Nanobody swaps against a bacterial glutaredoxin

The surface this nanobody covers on its target, a bacterial glutaredoxin, takes in a helical patch rich in leucine and alanine, a neighbouring strand and the C-terminal tail.

Target sequence: MAKVRMYCTRFCPYCIMAIRLLTKKGQEIEKIFVDDDPSLRDHMIEESQGRTTVPQIFIDEAHIGGYTDMVQLDHNDALDSLLTAEAAI

Starting nanobody: EVQLVESGGGVVQPGGSLRLSCAASGSSFRILVMAWYRQAPGKQRELVALIANNGFILSADSVKGRFTISRVNAKDTVYLQMNSLRPEDTALYYCYMIVERGGRNIRYWGQGTLVTVSS

A model of the two together, with the target as the first chain:
Amino acid sequence: MAKVRMYCTRFCPYCIMAIRLLTKKGQEIEKIFVDDDPSLRDHMIEESQGRTTVPQIFIDEAHIGGYTDMVQLDHNDALDSLLTAEAAI
Amino acid sequence: EVQLVESGGGVVQPGGSLRLSCAASGSSFRILVMAWYRQAPGKQRELVALIANNGFILSADSVKGRFTISRVNAKDTVYLQMNSLRPEDTALYYCYMIVERGGRNIRYWGQGTLVTVSS
């Protein structure tokens, strides 16, 4: 399974839906909660190419975008591939 | 065995263009995802653009409007047309593919092709 990292807040509906989608696929998530933390929020913005909203999702350190970007990957049969791809030996 | 062969890197002035290509070779595979990643010195590897088998494209915000990913499935080849190049685009560009073989998804990386944008 890939490494998934997500900037989020505790009560954000899109964060909750993103967590549910990934958890349903058996994916562990490193959650970075930015609630009332300006320093973490600044780091999120820098890593997310200036995006200021949550969630922001990274798969193997590649910025995918927010919830809607991840849903687009899933609908186009790319998300499972990214999460489950094995290294070539 | 699948091998990825990249080409098209080089040195170009700001505002210039390059076209990268990467072809997969081998037997008995289906390519699910094709992508380009890049890594500048001292920075983490980042996704530039991804194209799914059905043609869906995800691109990094930093390259939208300037870079275009495309694929030709009959040739098992992915392209990256890079226009309006900037010094910050200087990086080693890696071809990336996810291949389905025998019910397994396997990721392959190219060796990288260097793109240098300098005035």

All structures and binding effects here are model predictions, and experiments might show otherwise. Numbering is sequential along each chain, not by an antibody scheme, and residues belong to the nanobody unless marked as the target's. Each mutant is made from and compared with the reference, the best design so far.

Q: What verdict would you give asparagine 54 to serine?

A: Favourable; predicted binding goes up. In CDR2, the second binding loop, both side chains touch and hydrogen-bond to target Asn76, so the contacts do not explain the gain. This mutant becomes the reference.

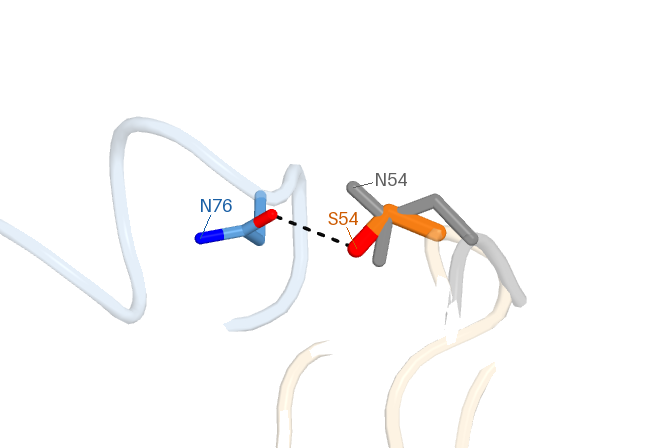
Asparagine 54 to serine beside target Asn76, with the old side chain gray, the new one orange and the target blue. These views use one predicted model apiece and draw its polar contacts as dashes; some don't hold up in repeat predictions, and the text doesn't count them.

Q: Should alanine 52 to threonine with leucine 58 to phenylalanine be avoided?

A: No, the pair boosts predicted binding. In CDR2, Phe58 keeps leucine's contacts with target Asp69 and Leu73 but leaves target Ile64, while Thr52 only grazes target Ala78. Framework Gln44 gains contacts with target Glu47, Gln49 and Phe58, and Ser54 loses target Asn76, suggesting that the nanobody settles differently. Both swaps are carried forward.

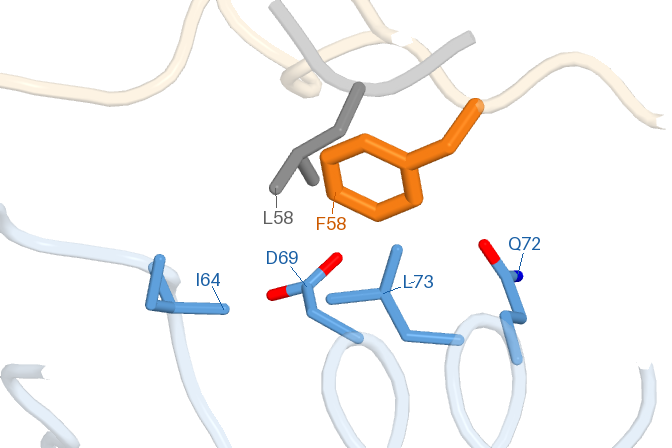
Leucine 58 to phenylalanine, with target Ile64, Asp69, Gln72 and Leu73.

Q: If valine 33 to isoleucine were the only change, would binding remain the same?

A: Yes, it is predicted to stay about the same. In CDR1, valine only brushes target Ser81, whereas the longer isoleucine reaches target Ala78. Phe56 loses target Leu73 and Ala78, perhaps offsetting that gain. The reference stands.

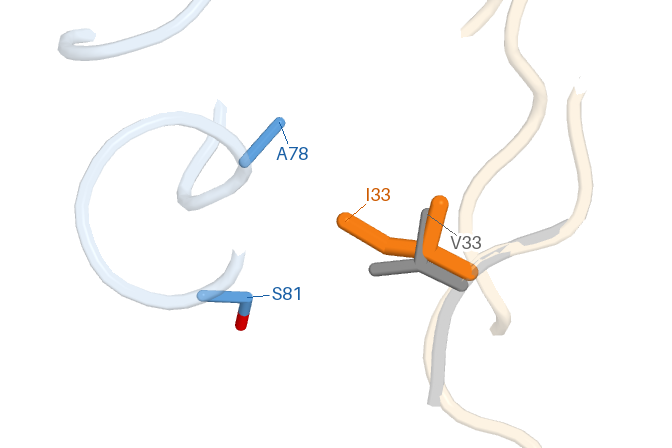
Valine 33 to isoleucine, with target Ala78 and Ser81.

Q: How should the leucine 50 to glutamine mutant be ranked?

A: Far below the reference in predicted binding. Leu50, in CDR2, rests against target Ala78 and Leu82, and the mutant yields no reliable binding position. A polar amide probably suits this oily patch poorly, since burying it costs hydrogen bonds to water.

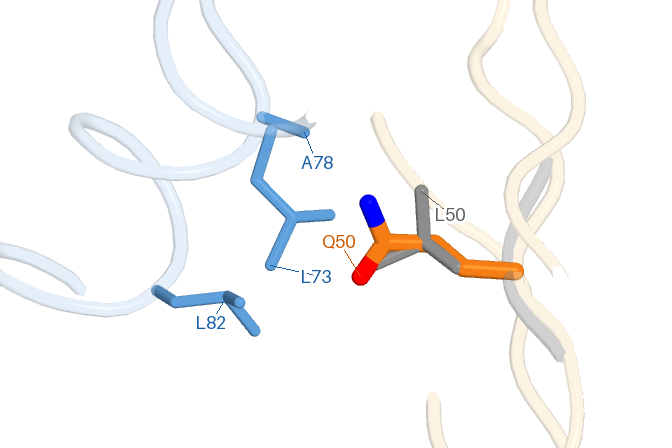
Leucine 50 to glutamine, overlaid on the reference pose, with target Leu73, Ala78 and Leu82.

Q: What is the verdict on leucine 50 to methionine, arginine 104 to glutamine and tyrosine 108 to serine together?

A: Strongly unfavourable; computed binding falls a long way. Met50 keeps target Leu82 and trades target Ala78 for Leu73. In CDR3, Gln104 loses arginine's salt bridge to target Glu86, Ser108 loses tyrosine's contact with target Ala88, and Arg107 no longer bonds to that alanine's backbone. A looser hold on the tail may matter, but no swap is isolated.

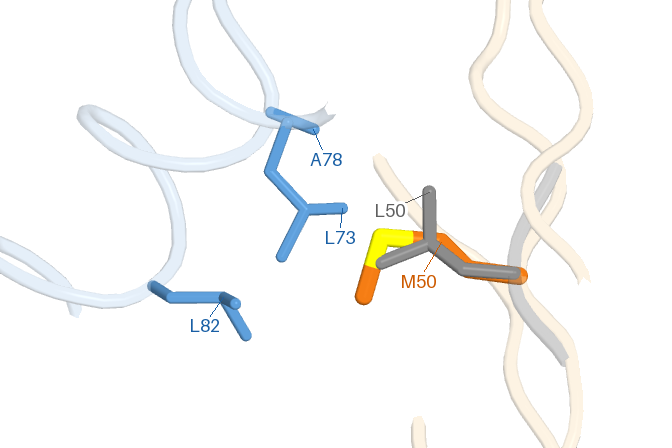
Leucine 50 to methionine, with target Leu73, Ala78 and Leu82.

Q: Should phenylalanine 58 to tyrosine with arginine 107 to threonine be avoided?

A: Yes, predicted binding drops sharply. Tyr58 keeps the ring's contacts and adds a hydrogen bond to target Asp69. Thr107 retains the backbone pairing with target Glu86 and Ala88, but loses arginine's salt bridge to target Asp60 and its contact with target Ala87. Losing the long, charged side chain is a plausible cause, though tyrosine may contribute.

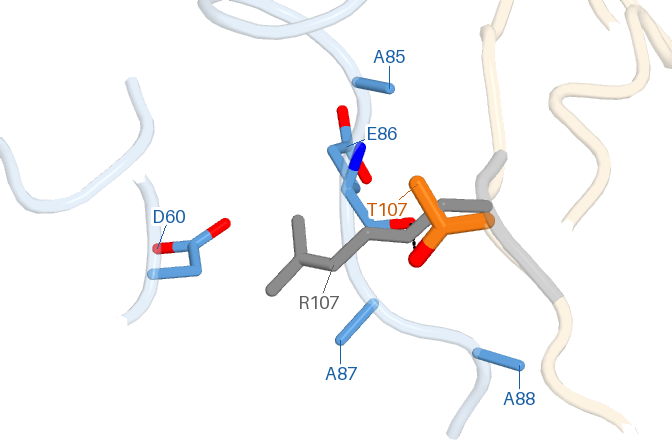
Arginine 107 to threonine, with target Asp60 and Ala85 through Ala88.

Q: With phenylalanine 58 to asparagine, asparagine 105 to arginine and tyrosine 108 to asparagine, would binding remain the same?

A: No, it is expected to decrease. Arg105 adds contacts with target Ser81 and Ala85 and a hydrogen bond to target Thr84. However, Asn58 loses target Asp69, and Asn108 only skims target Ala88. Giving up both aromatic rings may cost more than the arginine brings.

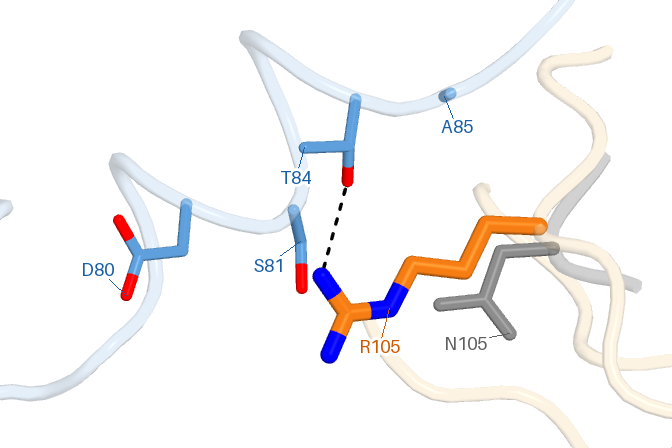
Asparagine 105 to arginine, with target Asp80, Ser81, Thr84 and Ala85.

Q: Where does a mutant combining phenylalanine 58 to methionine, tyrosine 96 to leucine and arginine 104 to methionine rank?

A: Below the reference, by prediction. Met58 touches the same residues as the ring did, but Met104 cannot form the salt bridge to target Glu86. Leu96, at the base of CDR3, loses tyrosine's contact with target Leu82, and Leu50 loses that partner too. Any of these changes could contribute.

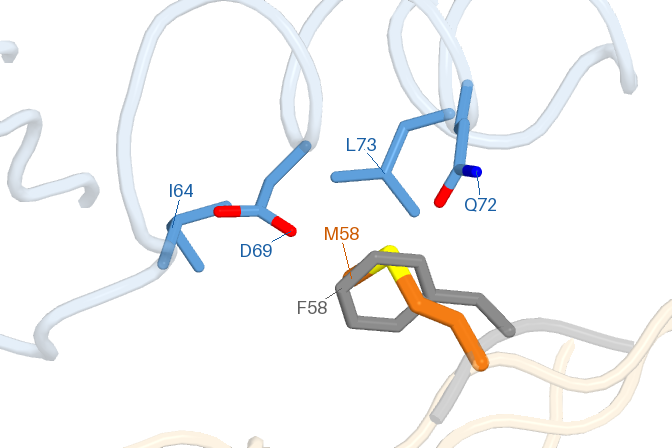
Phenylalanine 58 to methionine, with target Ile64, Asp69, Gln72 and Leu73.

Q: What verdict would you give leucine 50 to glutamine with isoleucine 106 to lysine?

A: Very unfavourable; predicted binding goes far down. Polar side chains replace nonpolar ones that lay against target Ala78, Leu82 and Ala88, and no dependable pose emerges. Gln50 does this on its own, so the result says little about Lys106.

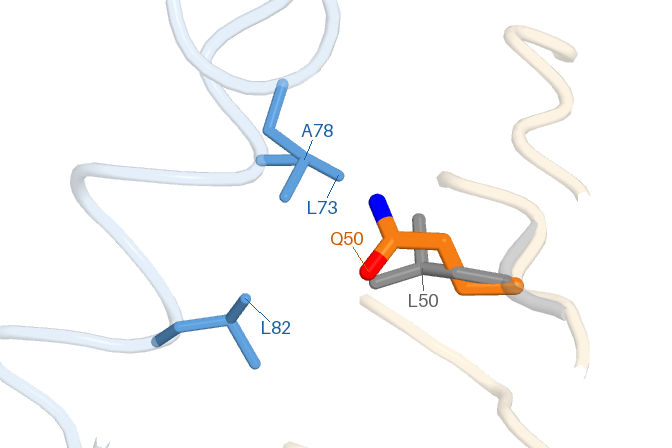
Leucine 50 to glutamine in the double mutant, overlaid on the reference pose, with target Leu73, Ala78 and Leu82.

Q: Should isoleucine 106 to valine be avoided?

A: Not necessarily; it is neutral for predicted binding. Both branched side chains lie against target Ala88, so isoleucine's extra carbon seems dispensable. The reference keeps Ile106.

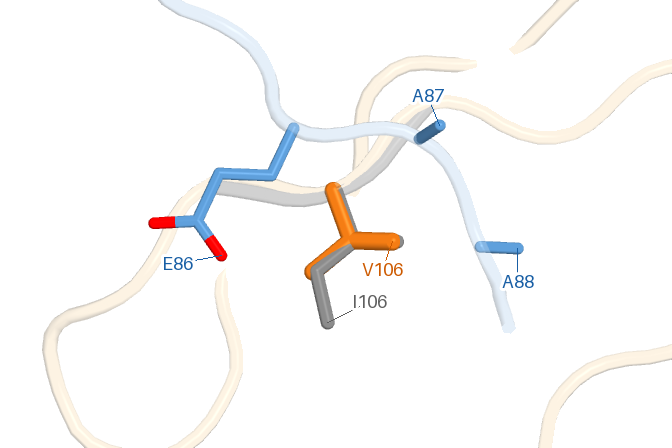
Isoleucine 106 to valine, with target Glu86, Ala87 and Ala88.

Q: If phenylalanine 58 to leucine were the only change, would binding remain the same?

A: No, modelled binding decreases. Leucine regains target Ile64 but loses target Asp69, and Gln44 gives up the contacts it gained earlier. This reversal isolates position 58 and suggests that the ring helps set how the framework meets the target.

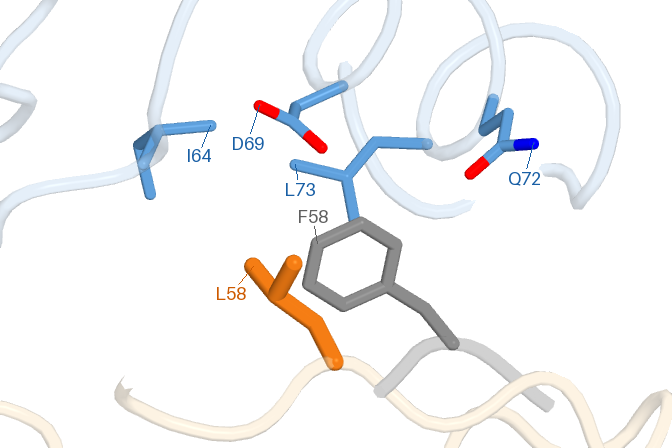
Phenylalanine 58 to leucine, with target Ile64, Asp69, Gln72 and Leu73.

Q: How should phenylalanine 56 to valine, tyrosine 96 to valine and arginine 107 to histidine together be ranked?

A: Far below the reference in computed binding. Val56, in CDR2, keeps target Asn76 but loses target Leu73 and Ala78, and Val96 no longer reaches target Leu82. His107 preserves the backbone pairing without the salt bridge to target Asp60. With losses in all these places, the blame cannot be divided.

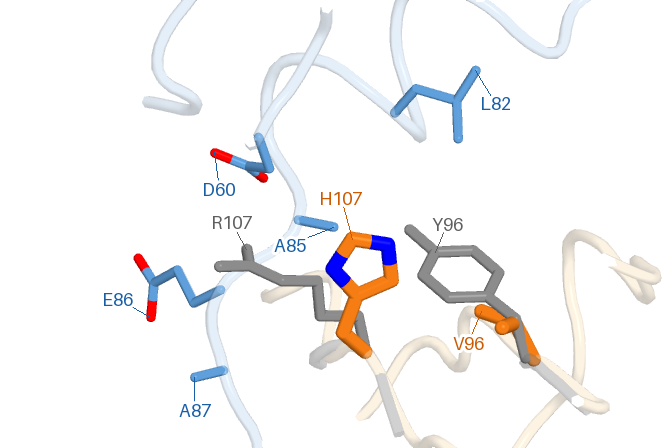
Arginine 107 to histidine and tyrosine 96 to valine, with target Asp60, Leu82 and Ala85 through Glu86 to Ala87.

Q: What is the verdict on asparagine 105 to valine?

A: Neutral; predicted binding is about flat. Valine keeps the backbone bond to target Glu86 and adds contact with target Ala85, while Phe56 loses target Ala78. The asparagine side chain appears unnecessary, but the reference stays unchanged.

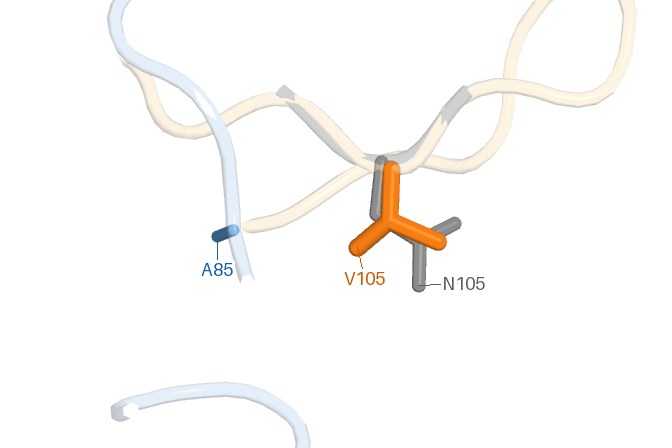
Asparagine 105 to valine, with target Ala85.

Q: Should leucine 50 to proline be avoided?

A: Yes, predicted binding drops. Proline touches target Leu73 instead of target Ala78 and Leu82, and Phe56 comes away from the helical patch. Being nonpolar is apparently not enough here; leucine's reach and backbone shape may matter too.

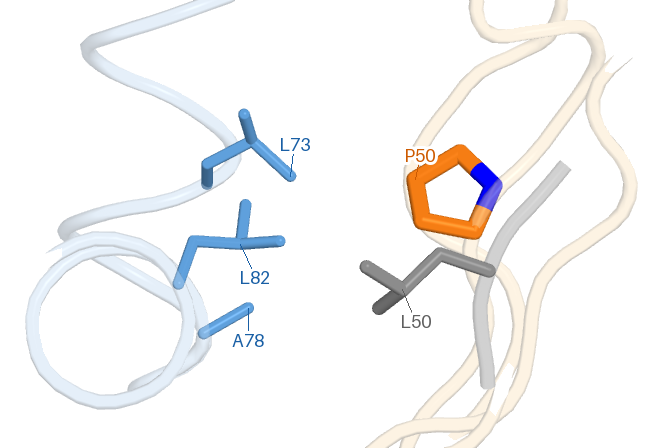
Leucine 50 to proline, with target Leu73, Ala78 and Leu82.

Q: With serine 54 to asparagine, phenylalanine 56 to glycine and asparagine 105 to proline, would binding remain the same?

A: No, it is predicted to increase. Position 54 has no lasting contact before or after. Gly56 gives up the ring's packing on the helical patch, while the backbone of Ile57 gains a hydrogen bond to target Asn76. Pro105 keeps the backbone bond to target Glu86, adds contact with target Thr84 and Ala85, and may stiffen CDR3. No swap can take sole credit, and all three enter the reference.

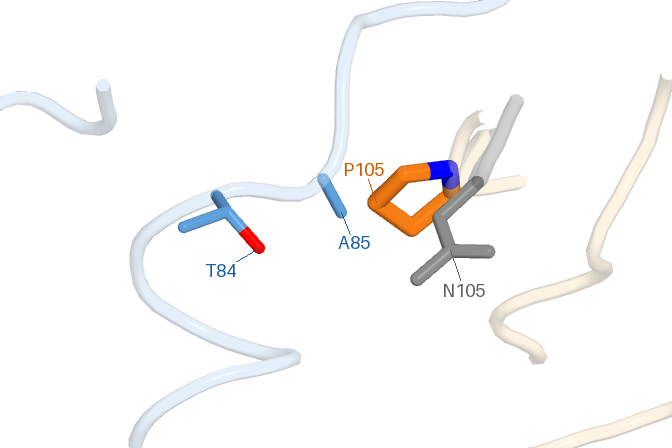
Asparagine 105 to proline, with target Thr84 and Ala85.

Q: Where does a mutant combining phenylalanine 58 to leucine, tyrosine 96 to leucine and arginine 107 to leucine rank?

A: Far below the reference in predicted binding. Leu58 loses target Asp69, and Leu96 loses target Leu82. Leu107 keeps the backbone pairing, but forms neither the salt bridge to target Asp60 nor arginine's hydrogen bond to the backbone of target Ala85. Leu58 is already unfavourable alone, and the others may deepen the loss.

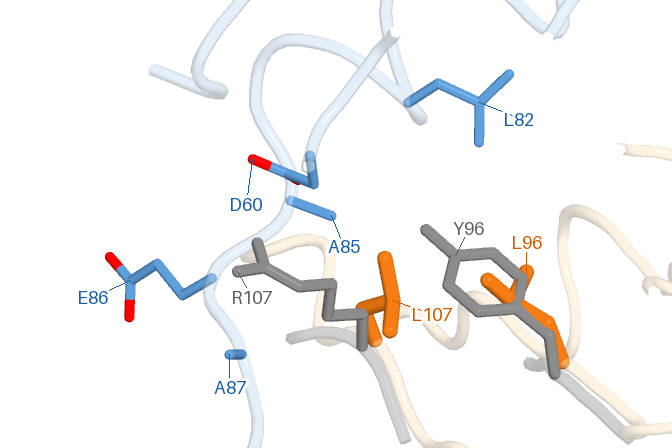
Arginine 107 to leucine and tyrosine 96 to leucine, with target Asp60, Leu82, Ala85, Glu86 and Ala87.

Q: What verdict would you give glycine 56 to serine, proline 105 to asparagine and isoleucine 106 to leucine together?

A: Unfavourable; computed binding goes down. Ser56 sits closer against target Asn76 than glycine does, but Asn105 loses proline's contacts with target Thr84 and Ala85, and Leu106 only grazes the tail. Looser packing there is one possible cause.

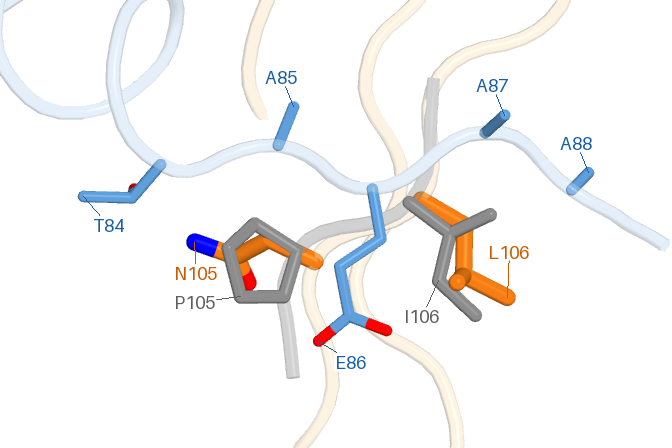
Proline 105 to asparagine and isoleucine 106 to leucine, with target Thr84 through Ala88.

Q: Should glycine 56 to serine alone be avoided?

A: Yes, predicted binding drops. Serine again adds contact with target Asn76, while Arg107 loses its packing against target Ala85. Glycine may allow a backbone shape that serine disfavours, though the contacts do not establish this. This swap could explain the previous mutant's decline without the other two.

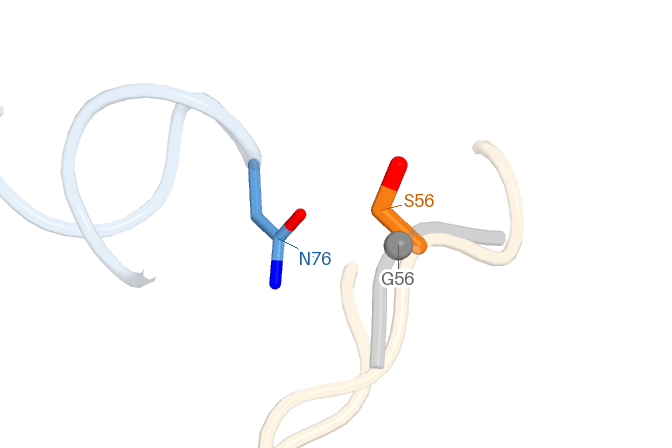
Glycine 56 to serine, with target Asn76.

Q: With isoleucine 57 to leucine, isoleucine 98 to phenylalanine and arginine 107 to histidine, would binding remain the same?

A: No, it is predicted to fall steeply. In the reference, Ile57 bonds to target Asn76, Ile98 in CDR3 lies against target Ser81, Leu82 and Ala85, and Arg107 links the tail to target Asp60. The mutant has no trustworthy pose, so crowding by Phe98 and loss of the salt bridge are only possible explanations.

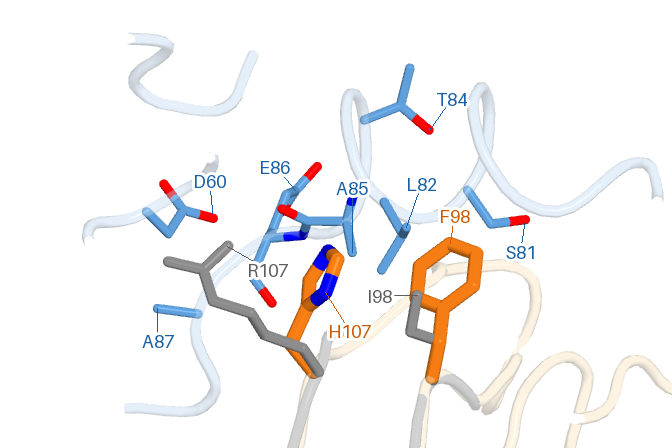
Arginine 107 to histidine and isoleucine 98 to phenylalanine, overlaid on the reference pose, with target Asp60, Ser81, Leu82 and Thr84 through Ala87.

The best design overall carries Thr52, Gly56, Phe58 and Pro105, with position 54 back at its original asparagine. It is predicted to bind far better than the start, through a confidently modelled interface.

Final nanobody: EVQLVESGGGVVQPGGSLRLSCAASGSSFRILVMAWYRQAPGKQRELVALITNNGGIFSADSVKGRFTISRVNAKDTVYLQMNSLRPEDTALYYCYMIVERGGRPIRYWGQGTLVTVSS

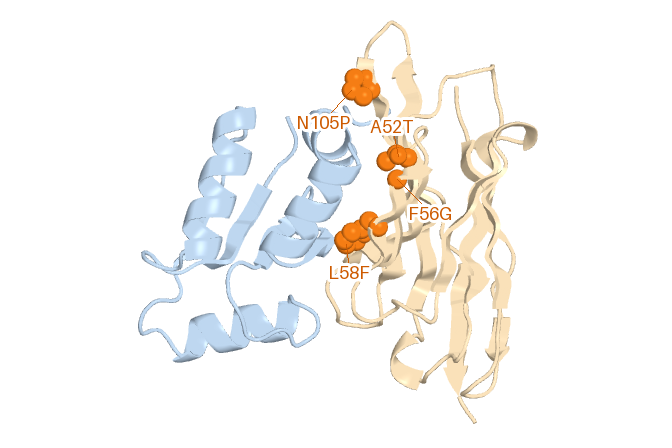
The final complex, with the target pale blue, the nanobody pale orange and the side chains that differ from the start as orange spheres.

On the target's helical patch, the predictions favour leucine at nanobody position 50 and phenylalanine at 58, with Tyr96 and Ile98 covering target Leu82. Glycine is preferred to serine at 56. Beside the patch, framework Arg45 and Leu47 pair with the backbone of target His63.

Along the tail, they favour backbone pairing from positions 105 and 107, with proline at 105 in the best combination, isoleucine or valine at 106, and Tyr108 against target Ala88. Arg104 and Arg107 supply positive charges for target Glu86 and Asp60.

The predictions argue against glutamine or proline at 50, serine at 56 and leucine at 58. Every mutant replacing Tyr96, Arg104, Arg107 or Tyr108 also fares worse, although each carries other swaps, so the case for keeping those residues is less direct.